# Side-chain preferences of a minibinder against the polycystin-1 PKD domain

The binder covers a surface of the human polycystin-1 PKD domain built mostly from β-strands, where hydrophobic side chains lie among polar and charged ones. The starting design, 91 residues long, meets it chiefly through its second helix and third strand.

Target sequence: RGLSVDMSLAVEQGAPVVVSAAVQTGDNITWTFDMGDGTVLSGPEATVEHVYLRAQNCTVTVGAASPAGHLARSLHVLVFVLEVLR

Starting binder: SMRVELEIERDEENNLLIIYNKRGGLTEEEAVDRIAEAAREFVGPDAGPDEEYRQAARIILARIIRDLRENEDTILRVRMARAGVSEEDAD

Predicted starting complex, target first:
Amino acid sequence: RGLSVDMSLAVEQGAPVVVSAAVQTGDNITWTFDMGDGTVLSGPEATVEHVYLRAQNCTVTVGAASPAGHLARSLHVLVFVLEVLR
Amino acid sequence: SMRVELEIERDEENNLLIIYNKRGGLTEEEAVDRIAEAAREFVGPDAGPDEEYRQAARIILARIIRDLRENEDTILRVRMARAGVSEEDAD
């Protein structure tokens, strides 16, 4: 019945990141992925791929909704850029 | 295991900077601890558990070390900003 989210918590700007989620119990889940940068994805798939365009701290919120109820979980993702100075 | 010397700073726009200068100083475990503490403080009072920031720190450090394998004299900077801070970064 619990909501779990699997995502890298430090992500390089411009690199694809995969977010996966699961619920312990339940079916007919509509997933919502608010990536914290203005992108919100919704649908039946529990896995999305995303690319962050700005190196900023983002709050990602994943929601799982079904006829029986709604669960949500948030996490902070550190989006970074690596720069060669010399 | 590799040792790294890191400087961890904030710039005028409050970006978190993690700068690799040279080999030496910290073990990888110590570097992870240092990066994780800075990152958690950077996120602020709503930061999640310490272990999540240790995992994030391992990813950042691994990324730094990966680039060093090609050129050990390289100076690298990892930079991140807070959401909702300046629309324009200094670089």
């Amino acid at each position: 019945r619990g909501l779990s989210v699997d995502m890298s918590l430090a992500v390089e700007q411009g690199a694809p990141v995969v977010v996966s989620a699961a619920v312990q119990t339940g079916d007919n889940i509509t997933w919502t992925f608010d990536m914290g940068d203005g992108t919100v994805l919704s649908g039946p798939e529990a896995t999305v791929e995303h690319v962050y365009l700005r190196a900023q701290n983002c709050t990602v919120t994943v929601g799982a909704a079904s006829p029986a109820g709604h669960l949500a979980r948030s996490l902070h993702v550190l989006v970074f850029v690596l720069e060669v100075l010399r | 295991s590799m040792r790294v010397e890191l400087e961890i700073e904030r710039d005028e726009e409050n970006n978190l900077l993690i700068i690799y200068n040279k080999r030496g100083g910290l073990t990888e475990e110590e570097a992870v601890d240092r990066i994780a503490e800075a990152a958690r403080e950077f996120v602020g009072p709503d930061a999640g558990p310490d272990e999540e920031y240790r995992q994030a720190a391992r990813i950042i450090l691994a990324r730094i070390i990966r680039d060093l394998r090609e050129n050990e004299d390289t100076i690298l900077r990892v930079r991140m900003a807070r959401a909702g801070v300046s629309e324009e970064d200094a670089d």

All structures and changes in binding described here are computed, and none has been tested experimentally. Each variant mutates the binder and is compared with the reference, the best design up to that point.

## 1. p.Asn21Tyr/p.Glu52Val

Computed binding goes up with p.Asn21Tyr/p.Glu52Val, which becomes the reference. In helix 2, Val52 keeps the glutamate's contact with target Leu9 and adds target His76, while Tyr21 in strand 2 only grazes target Val84. Removing a charge beside a leucine plausibly helps, although the two mutations are not tested separately.

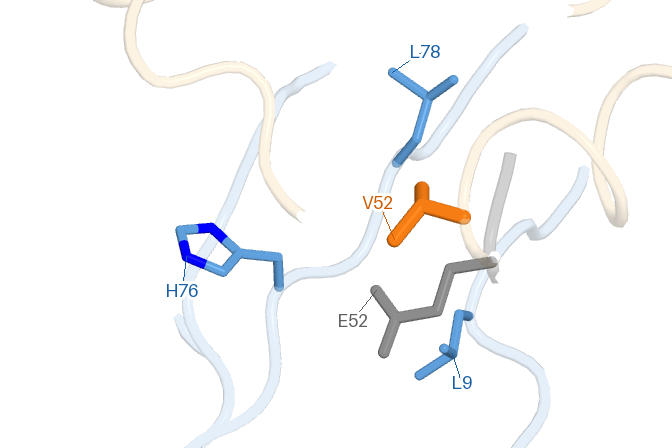
Mutation p.Glu52Val near target Leu9, His76 and Leu78 (blue), with the old side chain (gray) superposed on the pose of the new one (orange). Each close-up shows one of several predicted models, with close polar atoms joined by dashes; the discussion ignores those that don't recur across predictions.

## 2. p.Gly48Phe/p.Asp91Gln

With p.Gly48Phe/p.Asp91Gln, computed binding rises, and both mutations are carried forward. Loop residue Gly48 scarcely reaches target His76, whereas Phe48 lies against target Asn57, His76, Val77 and Leu78. Position 91 has no lasting contact before or after, so the ring covering this patch is the likelier cause.

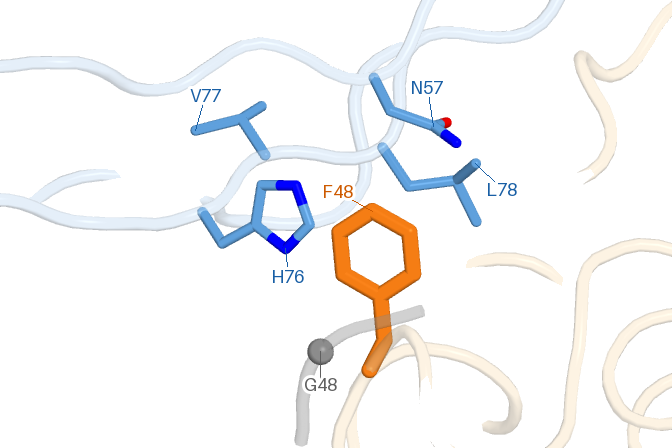
Mutation p.Gly48Phe beside target Asn57, His76, Val77 and Leu78.

## 3. p.Asp73Glu/p.Ile75Val

The pair p.Asp73Glu/p.Ile75Val lowers computed binding slightly and is not kept. In strand 3, the longer Glu73 forms a salt bridge with target Arg86, but the binder's Asp67 and Thr74 lose their bonds to that arginine. Val75 preserves the isoleucine's contacts with target Leu85. The new bridge may not repay the interactions it replaces.

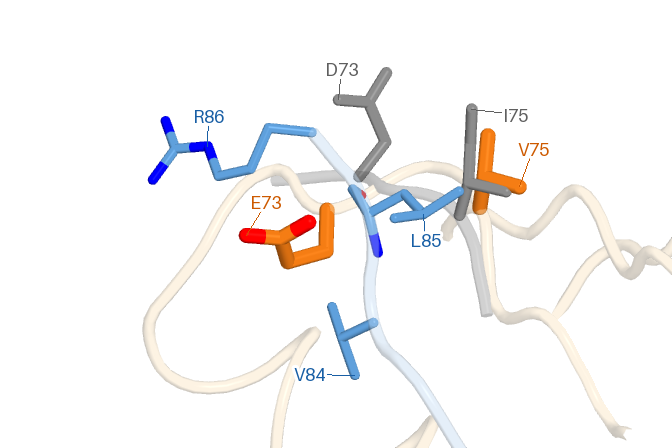
Mutations p.Asp73Glu/p.Ile75Val with target Val84, Leu85 and Arg86.

## 4. p.Arg23Asn/p.Phe48Ile

Computed binding falls sharply for p.Arg23Asn/p.Phe48Ile, and the reference stands. Ile48 still meets target Asn57 and Leu78 but gives up His76 and Val77. Since binder position 23 stays off the interface, the probable explanation is that a short, branched side chain cannot span what the ring covers.

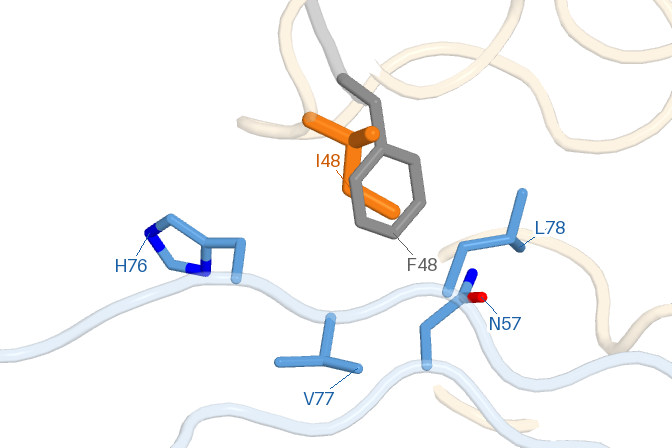
Mutation p.Phe48Ile beside target Asn57, His76, Val77 and Leu78.

## 5. p.Ala81Leu/p.Glu87Ala

Variant p.Ala81Leu/p.Glu87Ala raises computed binding slightly and becomes the reference. In the loop after strand 3, Leu81 retains the contact with target Gln56 and the backbone hydrogen bond to Asn57, and also reaches target Ala55. Ala87 settles against target Arg54 and Gln56, where glutamate had no stable contact. Either addition could account for the gain.

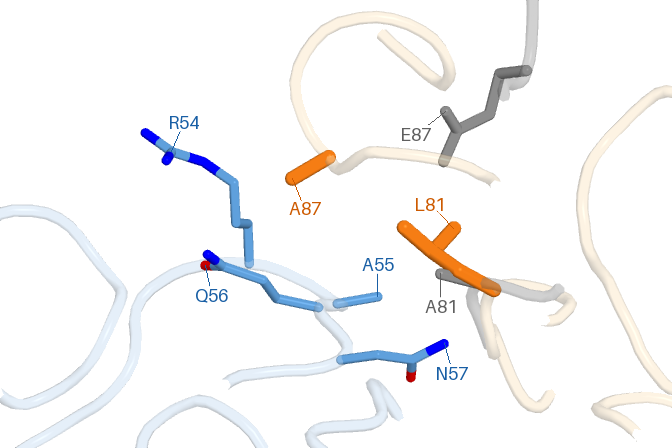
Mutations p.Ala81Leu/p.Glu87Ala with target Arg54, Ala55, Gln56 and Asn57.

## 6. p.Leu76Tyr/p.Leu81Ser

For p.Leu76Tyr/p.Leu81Ser, computed binding goes down steeply, and neither mutation is retained. Leu76 rests on target Leu82, Glu83 and Val84, whereas Tyr76 hydrogen-bonds to target Arg86 instead. The binder shifts, and Ser81 leaves target residues 55–57 to pair with the backbone of target Val81. Tyrosine may be too bulky for the leucine's site, though serine may share the responsibility.

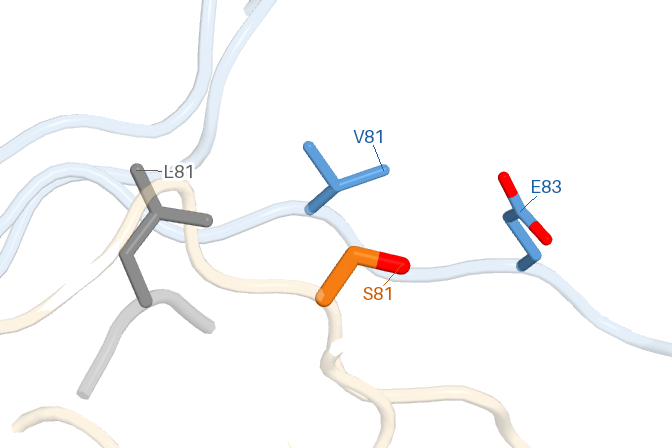
Mutation p.Leu81Ser near target Val81 and Glu83, with the old binder superposed on the new pose.

## 7. p.Gln55Val/p.Asp73Ser

Introducing p.Gln55Val/p.Asp73Ser brings computed binding down, so the reference is unchanged. Val55 in helix 2 sits against target Ala10, which glutamine only brushes, but the binder's Val52 loses that contact. Ser73 lacks the aspartate's marginal contact with target Arg86, and binder Asn71 also parts from it. Losing a negative charge near the arginine may contribute.

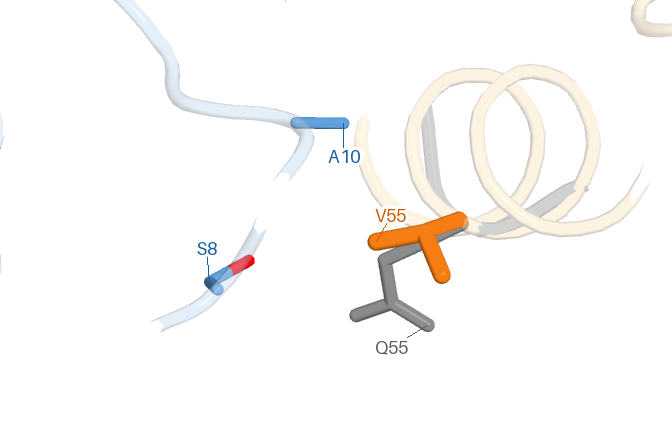
Mutation p.Gln55Val with target Ser8 and Ala10.

## 8. p.Phe48Tyr/p.Asn71Tyr

Computed binding dips slightly with p.Phe48Tyr/p.Asn71Tyr, which is set aside. Tyr48 covers the same patch as phenylalanine and adds hydrogen bonds to target Asn57 and the Val77 backbone. Loop residue 71 still touches target Arg86, but binder Thr74 loses its hold there. That loss, or the cost of stripping water from a hydroxyl, may offset the new bonds.

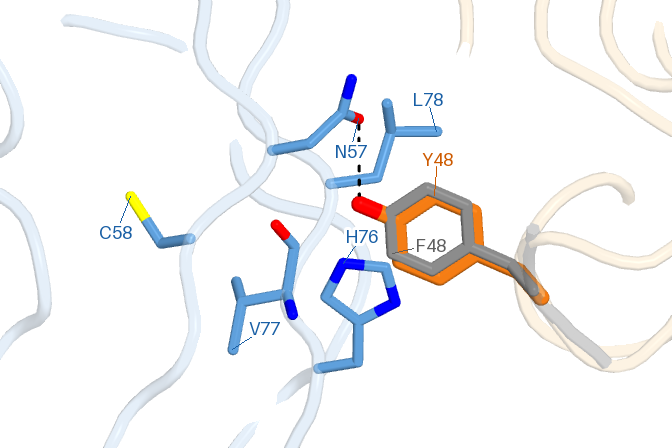
Mutation p.Phe48Tyr among target Asn57, Cys58, His76, Val77 and Leu78.

## 9. p.Ile59Ala/p.Leu81Ala

The combination p.Ile59Ala/p.Leu81Ala sends computed binding far down and is discarded. Ala59 in helix 2 still touches target Phe80, though alanine offers less nonpolar surface. Ala81 loses target Ala55 and the hydrogen bond to target Asn57. Thinner packing at both sites is a reasonable inference.

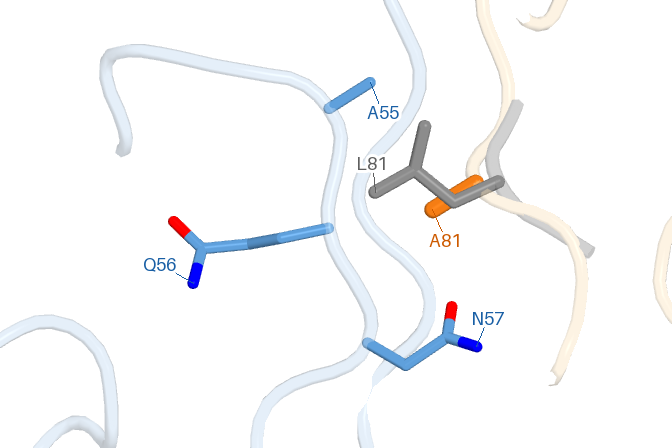
Mutation p.Leu81Ala beside target Ala55, Gln56 and Asn57.

## 10. p.Val52Trp/p.Ala87Asn

With p.Val52Trp/p.Ala87Asn, computed binding drops heavily, leaving the reference in place. Val52 contacts target Leu9, Ala10 and Leu78, but Trp52 keeps only Leu9, suggesting that the indole is too large to fit. Asn87 exchanges contact with target Arg54 for a hydrogen bond to the backbone of target Asn57, and may also matter.

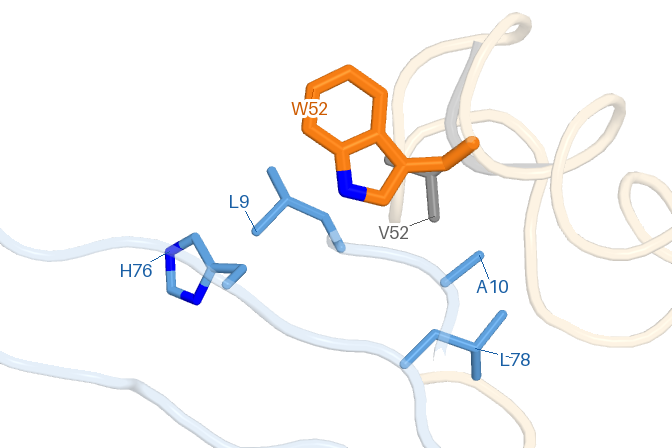
Mutation p.Val52Trp with target Leu9, Ala10, His76 and Leu78.

## 11. p.Ile75Leu/p.Leu81Asn

Variant p.Ile75Leu/p.Leu81Asn shows a large fall in computed binding and is not adopted. Leu75 engages target Leu85 as isoleucine does. Asn81 hydrogen-bonds to the backbone of target Ala55 but loses the leucine's packing there and on target Gln56. Several binder contacts with target Arg86 also disappear, so the cost may arise at both ends of strand 3.

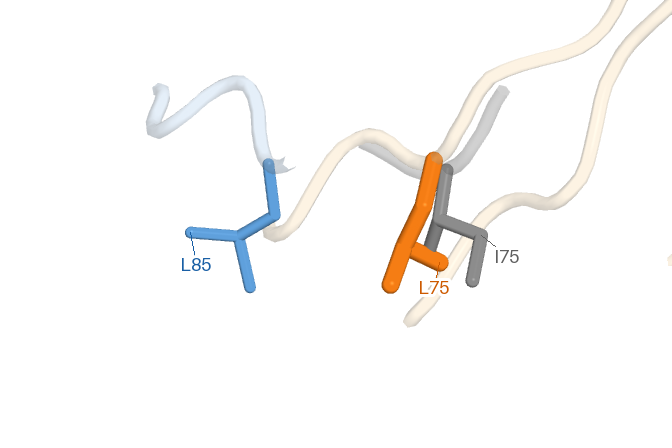
Mutation p.Ile75Leu next to target Leu85.

## 12. p.Thr74Gly/p.Leu81Ala

The mutations p.Thr74Gly/p.Leu81Ala leave computed binding about level, and the reference is retained. Gly74 gives up the threonine's hydrogen bonds to target Leu85 and Arg86, while Ala81 keeps only the backbone bond to target Asn57. A new salt bridge between binder Asp89 and target Arg54 may compensate, but the contacts do not fully explain this tolerance.

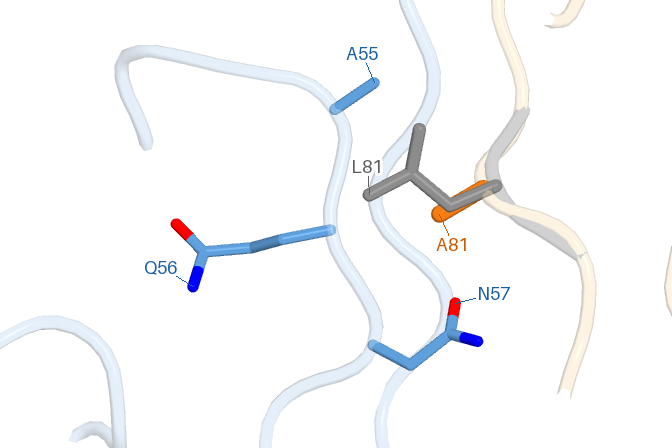
Mutation p.Leu81Ala with target Ala55, Gln56 and Asn57.

## 13. p.Lys22Arg/p.Leu81Ala

Under p.Lys22Arg/p.Leu81Ala, computed binding goes down, and the pair is dropped. Position 22 in strand 2 has no persistent target contact in either form. Ala81 loses target Ala55, and binder Ala87 separates from target Arg54 and Gln56. Looser loop packing may be responsible, as may the lost bridge between binder Asp67 and target Arg86.

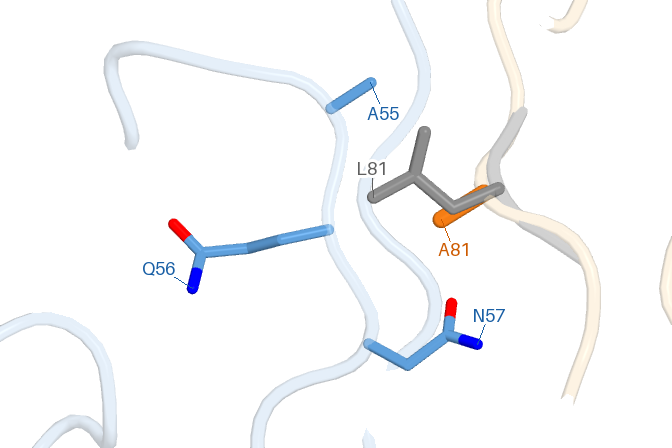
Mutation p.Leu81Ala near target Ala55, Gln56 and Asn57.

## 14. p.Leu76Val/p.Met80Asp

After p.Leu76Val/p.Met80Asp, computed binding falls far below that of the reference, which is kept. The shorter Val76 no longer reaches target Leu82, Glu83 or Val84, Asp80 loses the methionine's contact with target Phe80, and the binder moves. Strand 3 probably depends on one or both of these hydrophobic supports.

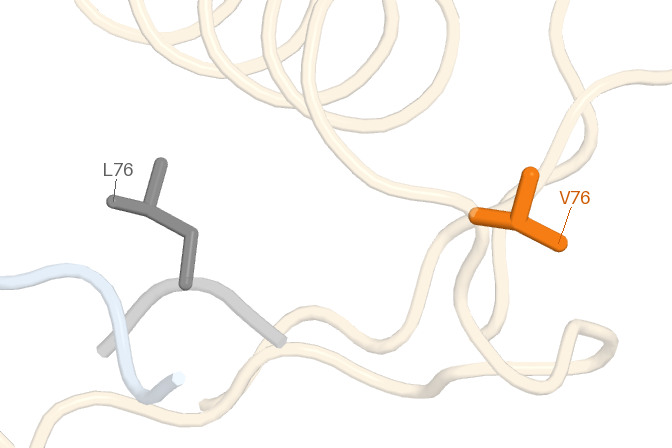
Mutation p.Leu76Val, with the old binder superposed on the new pose and no target residue near enough to draw.

## What the predictions favor

The best design is variant 5, which carries p.Asn21Tyr/p.Gly48Phe/p.Glu52Val/p.Ala81Leu/p.Glu87Ala/p.Asp91Gln. Its computed binding is far above that of the starting design, and its interface is predicted with confidence.

Final binder: SMRVELEIERDEENNLLIIYYKRGGLTEEEAVDRIAEAAREFVGPDAFPDEVYRQAARIILARIIRDLRENEDTILRVRMLRAGVSAEDAQ

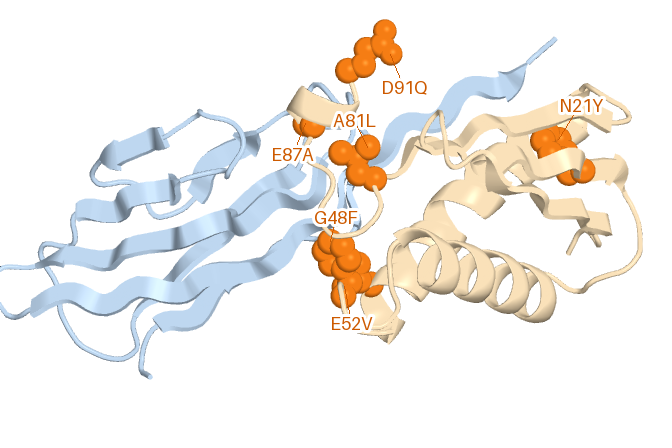
The final complex, with the target in pale blue, the binder in pale orange and side chains that differ from the start as orange spheres.

The modelled interface rests on strand pairing, with binder Ile75, Arg77 and Arg79 bonded backbone to backbone with target Leu85, Glu83 and Val81. Around it, the predictions favor an aromatic ring at binder position 48, a compact nonpolar residue at 52, leucine at 76, and substantial hydrophobic side chains at 59 and 80 facing target Phe80. Leucine at 81 with alanine at 87 adds a little, although alanine at 81 is tolerated in one combination. Salt bridges from binder Arg63 to target Glu12 and from binder Asp67 to target Arg86 complete the site.

Because mutations come in pairs, each preference remains an inference. The predictions argue against removing the ring at binder position 48, placing bulky aromatics at 52 or 76, shortening 59 or 76, and putting polar side chains at 80 or 81. They generally favor keeping well-fitted nonpolar packing over trading it for a hydrogen bond.